# Side-chain replacements in a minibinder for a Streptomyces I36 peptidase inhibitor

The starting design was a 70-residue minibinder modelled against a Streptomyces protein of peptidase inhibitor family I36. All structures and outcomes described here are computed predictions, and none was tested in an experiment.

Target sequence: MTSIRRRIGVTIAAALSLGFTSMVPMVSAHASPSAYQCDEGRDRDGNLVVFADQNYEGECRAWSNPQVGDLRNQGFNDQISSLKNRTANTLCFYSEERNQGAVMKVQPWQWQTSISLNDQISSFDYC

Starting binder: QEENLMSKEDYIAQFEEARAEAQAGKFDKKDRIAFAKSFRKLLKEHPELGFTKEEIKEIVKALKEIVELQ

This is the structural model for those sequences.
């Protein structure tokens, strides 16, 4: 059964907020329904996995459904430097949000220790 | 729009990592088949990577073994 993450977002604006808030769990508050944080063991089949540094290093994110129109909403805009397409799909990566700008294509099951749109990717989708 | 290509050495490293994952049981058969098809396509379409005919023969044999793991 495919796991579907629920996004939980809580904003605390009160100056007198003293207890725990529903900032539980911050992971869920920052992830889209299709994204997973890359903790240990995050290189799963069926996912797109992206990394902030070359050679699959640094902060990472993973998606079981890699359709993201604006990486700014996930805190990863213009950060992708390496990636693994562990899906059966061809993926297109774009330099601007909403599938605009320069495009880089990655075939199924291709990994990329470095990419031509390094630190420029703002959106991606199936193609 | 051009496919982003790595070096020959990087593709060898990818292959070895995938083989290790398959041997460790972290790689189901459907995905091993898809990986094998993608890797063979890469070798066929990009002779400029510099894999020799003997290297391709050995890789193809290893890909078949990867697909056939339990």
């Amino acid at each position: 059964m495919t796991s579907i993450r629920r996004r939980i977002g809580v904003t605390i604006a009160a100056a007198l907020s003293l207890g725990f808030t529903s900032m539980v769990p911050m992971v869920s508050a920052h992830a889209s329904p299709s994204a997973y944080q890359c903790d240990e063991g995050r290189d799963r089949d069926g996912n797109l996995v992206v990394f902030a540094d070359q050679n699959y290093e640094g902060e990472c994110r993973a998606w079981s459904n890699p359709q993201v129109g604006d990486l700014r909403n996930q805190g990863f805009n213009d950060q992708i430097s390496s990636l693994k397409n562990r899906t059966a799909n061809t993926l297109c990566f774009y330099s601007e949000e909403r599938n605009q700008g320069a495009v880089m294509k990655v075939q199924p099951w291709q990994w990329q220790t470095s990419i031509s749109l390094n630190d420029q990717i703002s959106s991606f989708d199936y193609c | 729009q051009e496919e982003n290509l790595m070096s020959k050495e990087d593709y060898i490293a990818q292959f070895e990592e995938a083989r290790a994952e398959a041997q460790a049981g972290k790689f189901d058969k459907k995905d091993r088949i898809a990986f094998a098809k993608s890797f063979r396509k890469l070798l066929k379409e990009h002779p400029e990577l510099g894999f020799t005919k003997e290297e391709i023969k050995e890789i193809v044999k290893a890909l078949k073994e990867i697909v056939e793991l339990q």

The binder's N-terminal loop lay along the target, with N4 hydrogen bonding to target Q112, S114 and S116, and M6 resting against target W111, Q112 and T113. From the first helix, D10 hydrogen bonded to target T113 and Q14 to the backbone of target W109, while E17 and E21 formed salt bridges with target K84 and R86, respectively. Binder F27, in the next loop, joined D31 and F35 of the second helix around target W109.

Each trial was made from the best design so far and compared with it. Replacements always refer to binder residues.

1. N4T shortened the loop residue that hydrogen bonded to target Q112, S114 and S116, and F27R put a charged side chain in place of a ring touching target W109. The calculation strongly disfavored the pair, and the starting design stayed. The variant could not be placed reliably on the target, so contacts could not show which replacement was responsible.

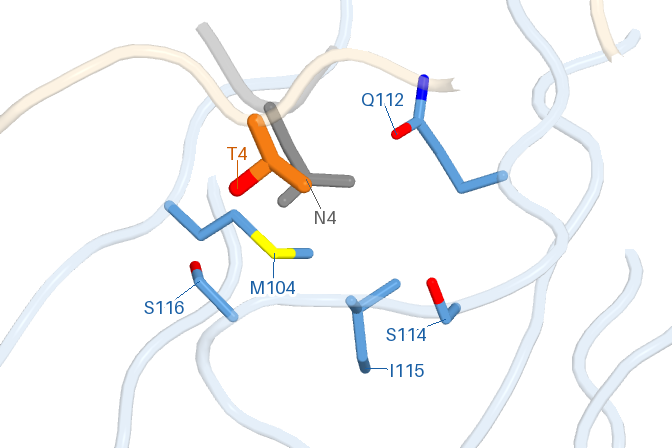
N4T overlaid on the earlier pose, with the old side chain in gray, the new one in orange, and target M104, Q112, S114, I115 and S116 in blue. Here and below, any dashes link polar atoms that lie close in one sampled model; the text goes by what most predictions agree on, which may be fewer bonds.

2. D31N removed the charge from a second-helix residue that touched target W109 and sat against the similarly negative target D45. This variant was predicted to bind far better and became the best design so far. N31 hydrogen bonded to target D45 and the backbone of target A88. The binder shifted, bringing Q14 and A18 against target W109 and E17 into a salt bridge with target R86, although N4 lost some hydrogen bonding. Asparagine is about the size of aspartate but can donate hydrogen bonds, so it probably turned a repulsion into an attraction.

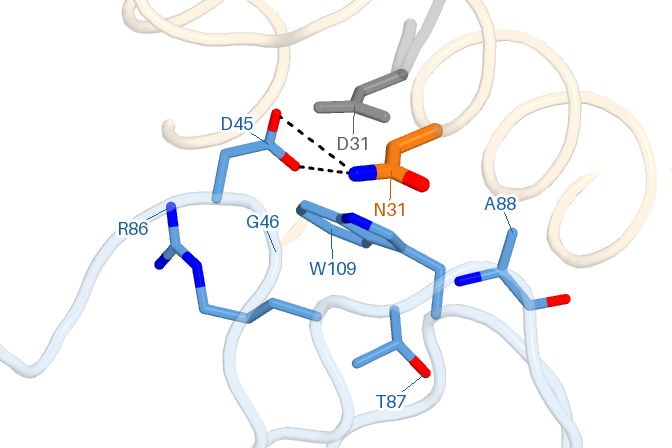
D31N among target D45, G46, R86, T87, A88 and W109.

3. Q1E placed an acid at the binder's first position, whose backbone hydrogen bonded to that of target V103. The score was about the same, and the replacement was not kept. E1 lay against target V103 and M104 without the backbone bond, apparently an even trade at the end of the chain.

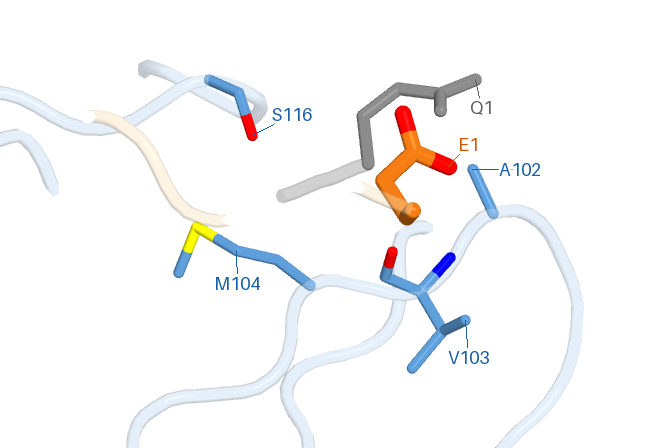
Q1E beside target A102, V103, M104 and S116.

4. E3Y changed a loop residue that only grazed target K105, Q107, Q110 and Q112, while F35I changed a second-helix ring resting on target W109. The calculation had no clear preference, so neither was carried forward. In a shifted pose, Y3 met target I115 and S116, and I35 met target A88 and W109. These gains may have been offset by losses elsewhere, including the contact between binder M6 and target W111.

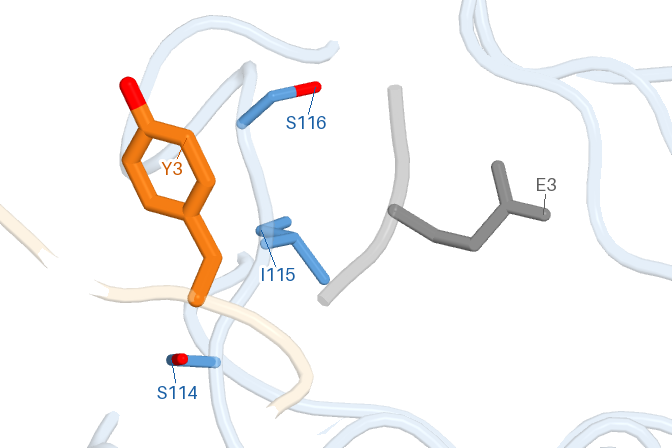
E3Y near target S114, I115 and S116, with the old binder overlaid on the new pose.

5. Q14V replaced the first-helix glutamine that lay against target W109 and W111 and hydrogen bonded to the W109 backbone. The variant was far inferior by the score and was dropped. V14 kept only the contact with W111, and the binder moved, rearranging the contacts of its N-terminal loop. Valine is shorter and has no polar group, so losing the hold on W109 was the likely cause.

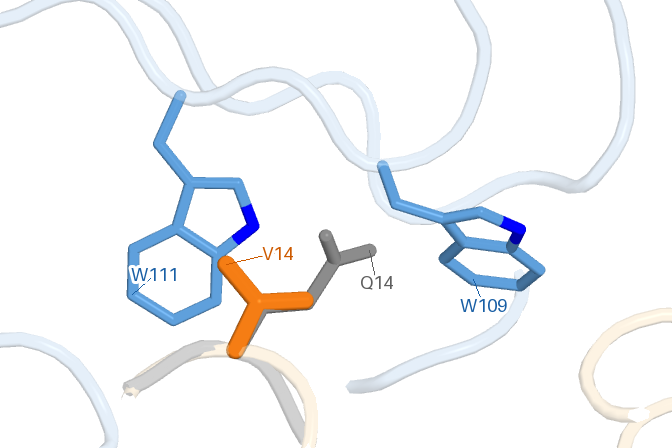
Q14V with target W109 and W111, the old binder superimposed on the new pose.

6. D10S trimmed a first-helix acid that touched target T113, and F35L exchanged the ring against target W109 for an aliphatic side chain. Together they were predicted to bind far worse, and the pair was set aside. No dependable pose emerged, leaving the result without a structural explanation.

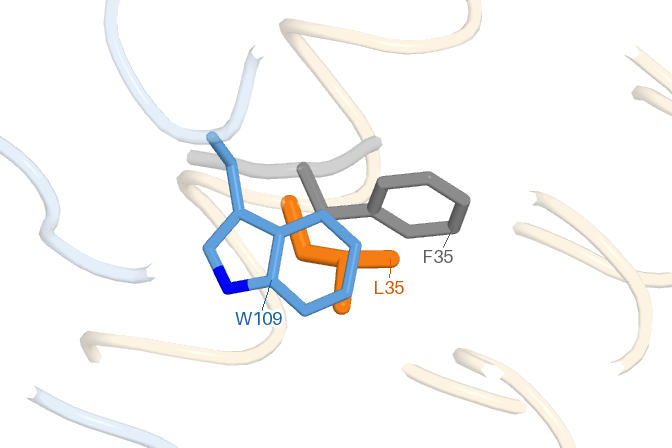
F35L beside target W109, with the variant overlaid on the earlier pose.

7. E3K and D10R reversed two negative charges, one brushing the target around Q107 and Q110, the other next to target T113. The calculation disfavored this variant by a wide margin, and it was not kept. K3 found no lasting partner, while R10 stayed on T113 and hydrogen bonded to target N55. Binder Q1 lost its bond to target V103, and N4 and M6 lost contacts with target Q112, suggesting that a loosened N-terminal loop outweighed the new bond.

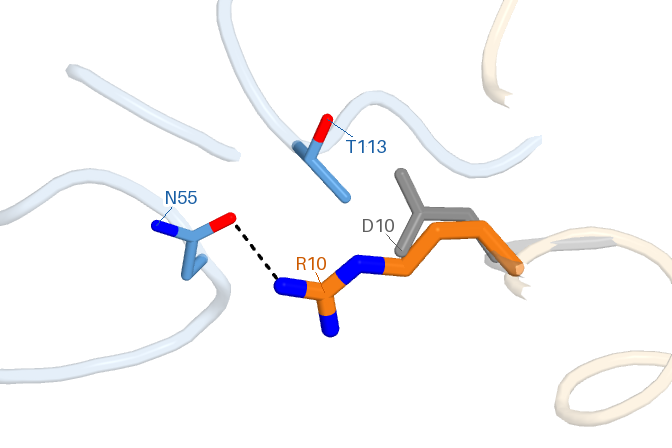
D10R with target N55 and T113.

8. Q14N shortened the glutamine at target W109 and W111 by one carbon, and E48K reversed a loop charge with no stable target contact. The result was much inferior by the score, leaving the D31N design in place. K48 also made no stable contact, and N14, like valine before it, touched W111 but lost W109. An effect of E48K could not be excluded, but both trials at position 14 suggested that it needed an amide with glutamine's reach.

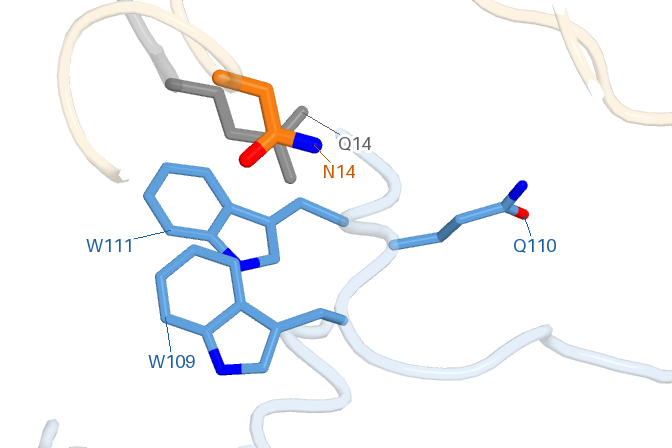
Q14N beside target W109, Q110 and W111.

9. D28S changed a loop acid whose backbone hydrogen bonded to target D45, and F35L again changed the ring on target W109. The calculation favored this pair, and both joined the best design so far. S28 kept the backbone bond and added a side-chain bond to D45, L35 stayed on W109, and binder D10 regained its hydrogen bond to target T113. Swapping another acid near D45 for a neutral donor plausibly helped, though neither replacement was tested alone. Leucine's acceptance here also cast suspicion on D10S in trial 6.

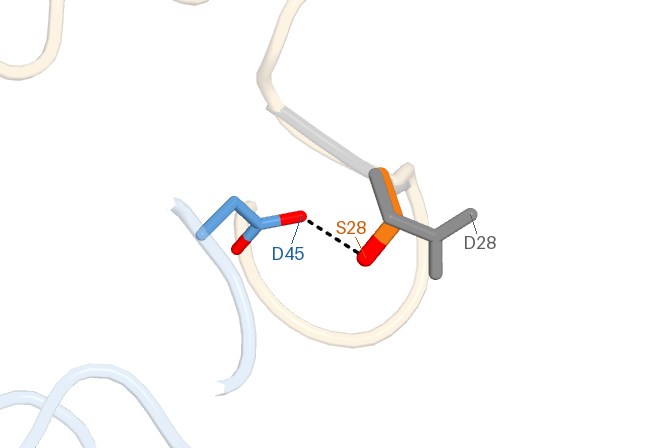
D28S next to target D45.

10. D10E lengthened the acid that touched and hydrogen bonded to target T113, while F27I replaced the loop ring lying against target D45 and W109. The variant was predicted to bind worse and was not adopted. E10 retained the hydrogen bond but not the close packing, and I27 kept the ring's partners. The pose shifted, with binder N4 and M6 losing contacts at target Q112 and M6 also leaving target W111. The longer acid may have displaced the neighboring loop.

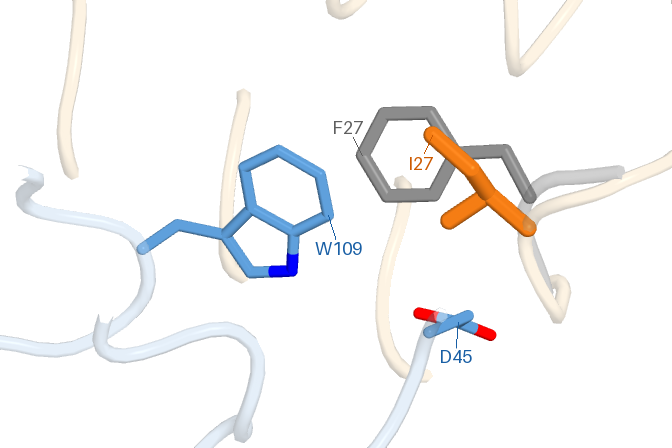
F27I with target D45 and W109, the old binder overlaid on the new pose.

11. N31R and A34I enlarged two second-helix residues, the asparagine bonded to target D45 and the alanine touching target A88. They were heavily disfavored by the calculation and discarded. The model gave no trustworthy placement for the binder. Arginine would complement the charge of D45, so crowding by one or both larger side chains was a possible explanation.

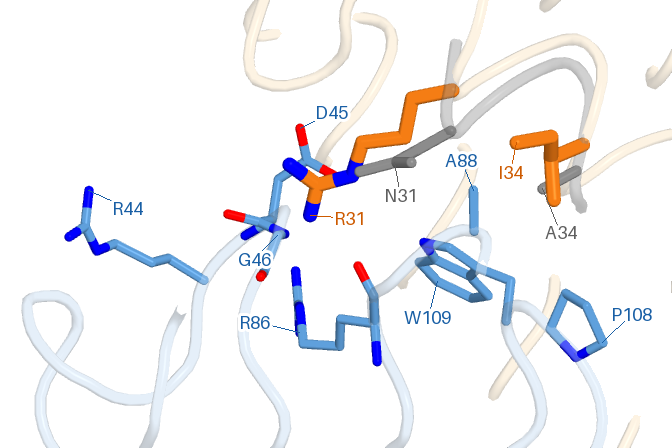
N31R and A34I overlaid on the earlier pose, near target D45, R86, A88, P108 and W109.

12. E17W replaced a first-helix acid that paired with target R86 and lay against target W111, and N31R again replaced the partner of target D45. Predicted binding was far worse, and neither was kept. The pose was again uncertain. Tryptophan could not preserve the salt bridge, and arginine at position 31 may have been too long or too close to the positive target R86.

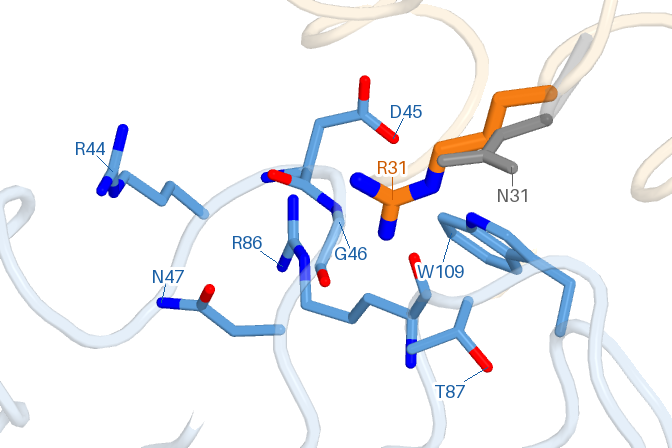
N31R overlaid on the earlier pose, among target R44, D45, R86 and W109.

13. M6N put a small polar residue where methionine had rested on target W111, Q112 and T113, and F27I again replaced the ring at target D45 and W109. This combination was superior by the score and became the best design so far. N6 hydrogen bonded to the backbones of target W111 and T113 and to the T113 side chain, while binder E3 settled against target M104, Q112 and S116. I27 touched only D45, and binder D10, S28 and S38 lost side-chain hydrogen bonds. The new anchoring of the N-terminal loop probably outweighed those losses, although M6N was not tested separately.

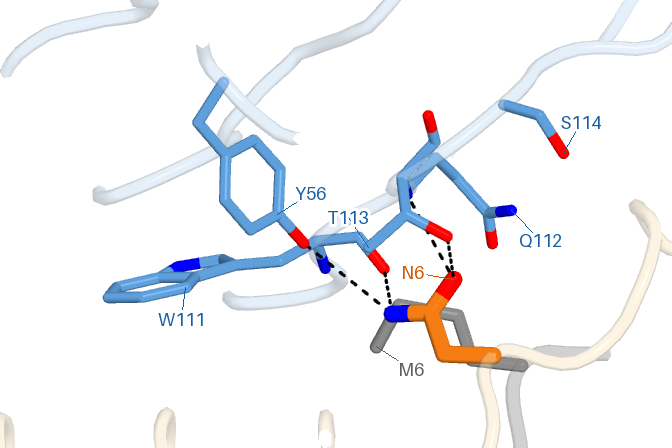
M6N with target Y56, W111, Q112, T113 and S114.

14. E21H replaced the first-helix acid paired with target R86, and I27V trimmed the loop residue on target D45. The calculation strongly disfavored the variant, so it was dropped. V27 still touched D45, while H21 made a hydrogen bond to R86 in place of the salt bridge. The lost charge pairing seemed the likelier cause, though the smaller valine may have contributed.

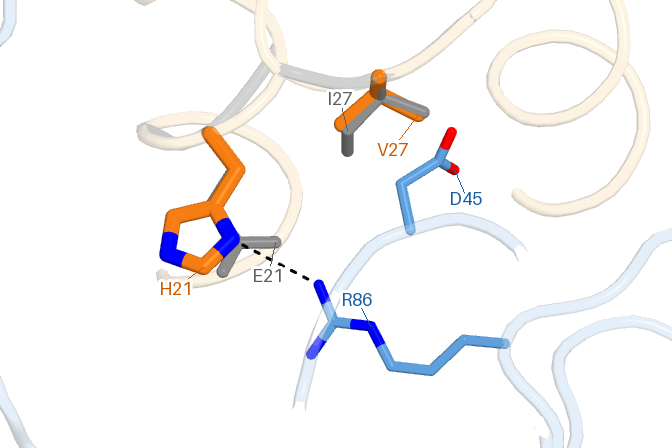
I27V and E21H with target D45 and R86, the old binder superimposed on the new pose.

15. K30E and A34I altered two second-helix residues that both touched target A88. Predicted binding was essentially unchanged, and the best design so far stood. E30 drew back to a glancing contact, whereas I34 reached target A88, P108 and W109, and binder K26 gained a salt bridge with target E40. Gains and losses may have cancelled. Isoleucine's fit here pointed toward N31R as the main problem in trial 11.

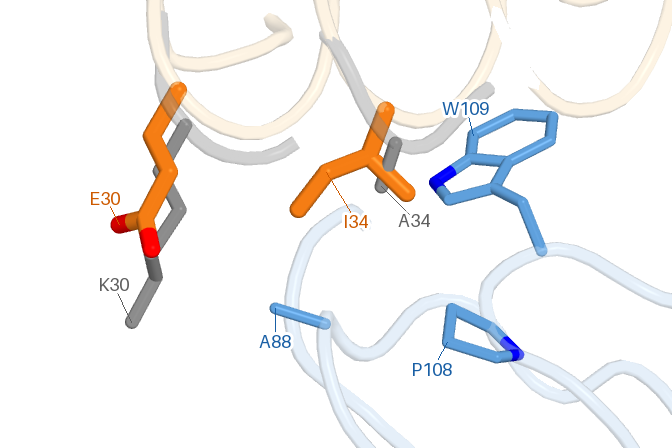
A34I and K30E near target A88, P108 and W109.

16. N4F and D10V put hydrophobic side chains at a loop position whose backbone bonded to target Q112 and a helix position touching target T113. The pair was far inferior by the score and was rejected. Neither new residue held a stable contact, the binder shifted, and N6 lost its hold on T113. One or both of the original polar residues probably helped keep the loop in position.

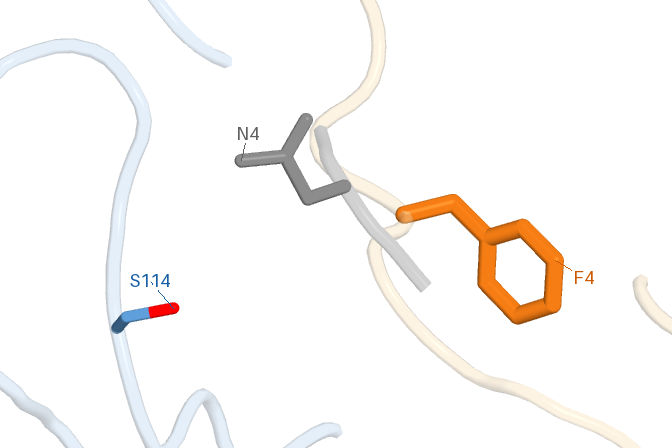
N4F near target S114.

17. I27K introduced a positive charge at the loop position against target D45, and A34S added a hydroxyl to the residue on target A88. The variant was predicted to bind much worse and was not kept. K27 did form a salt bridge with D45, and S34 hydrogen bonded to target W109. However, the pose shifted, and binder N6, E17 and A18 lost contacts with target T113, K84 and W109, respectively. The new polar contacts may have come at the expense of the wider fit.

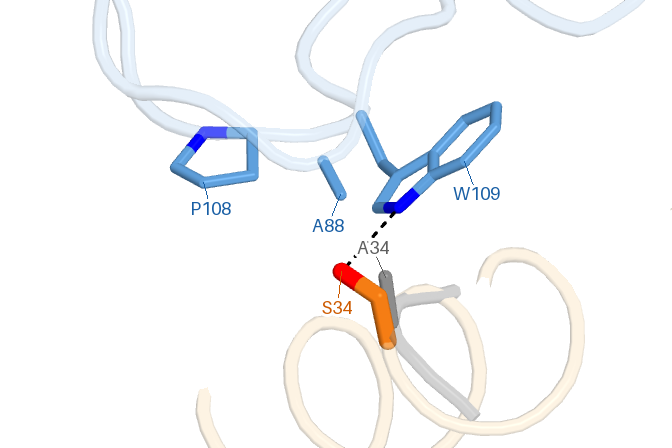
A34S with target A88, P108 and W109, the old binder overlaid on the new pose.

The best design overall came from trial 13 and carried M6N, F27I, D28S, D31N and F35L. It was predicted to bind far better than the start, and its interface was modelled with confidence.

Final binder: QEENLNSKEDYIAQFEEARAEAQAGKISKKNRIALAKSFRKLLKEHPELGFTKEEIKEIVKALKEIVELQ

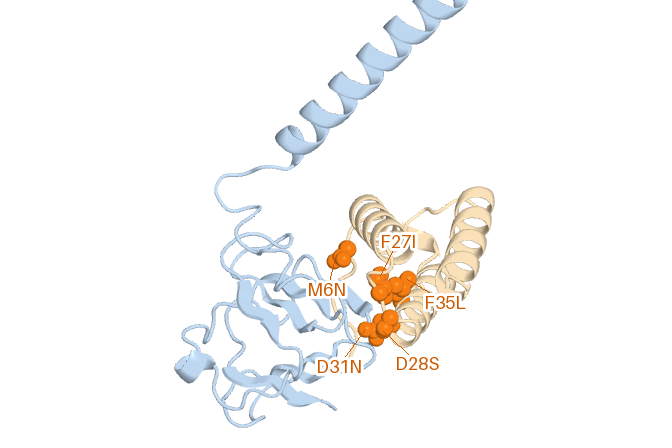
The whole final complex, with the target in pale blue, the binder in pale orange and the side chains that differ from the start as orange spheres.

For this target, the predictions favored small, neutral hydrogen-bond donors facing target D45. Asparagine at binder position 31 was the clearest case, and serine at 28 fitted the same pattern. Positive charge was no shortcut, since variants with arginine at 31 or lysine at 27 fared poorly.

Around target W109 and W111, the predictions favored glutamine at binder position 14, long enough to touch both tryptophans and bond to the backbone. Nonpolar A18 and L35 completed the packing on W109, and neither position 27 nor 35 had to be aromatic. The favored design also kept glutamates at 17 and 21, facing target K84 and R86.

Along target W111 to S116, the predictions favored a polar binder segment built from E3, N4, N6 and D10. Every variant that altered position 4 or 10 lost ground, though each carried a second replacement. The changes to avoid, as modelled, were an aspartate or a long basic residue at 31, a shorter side chain at 14, probably the loss of either glutamate at 17 or 21, and new local contacts that came at the cost of the N-terminal loop's hold.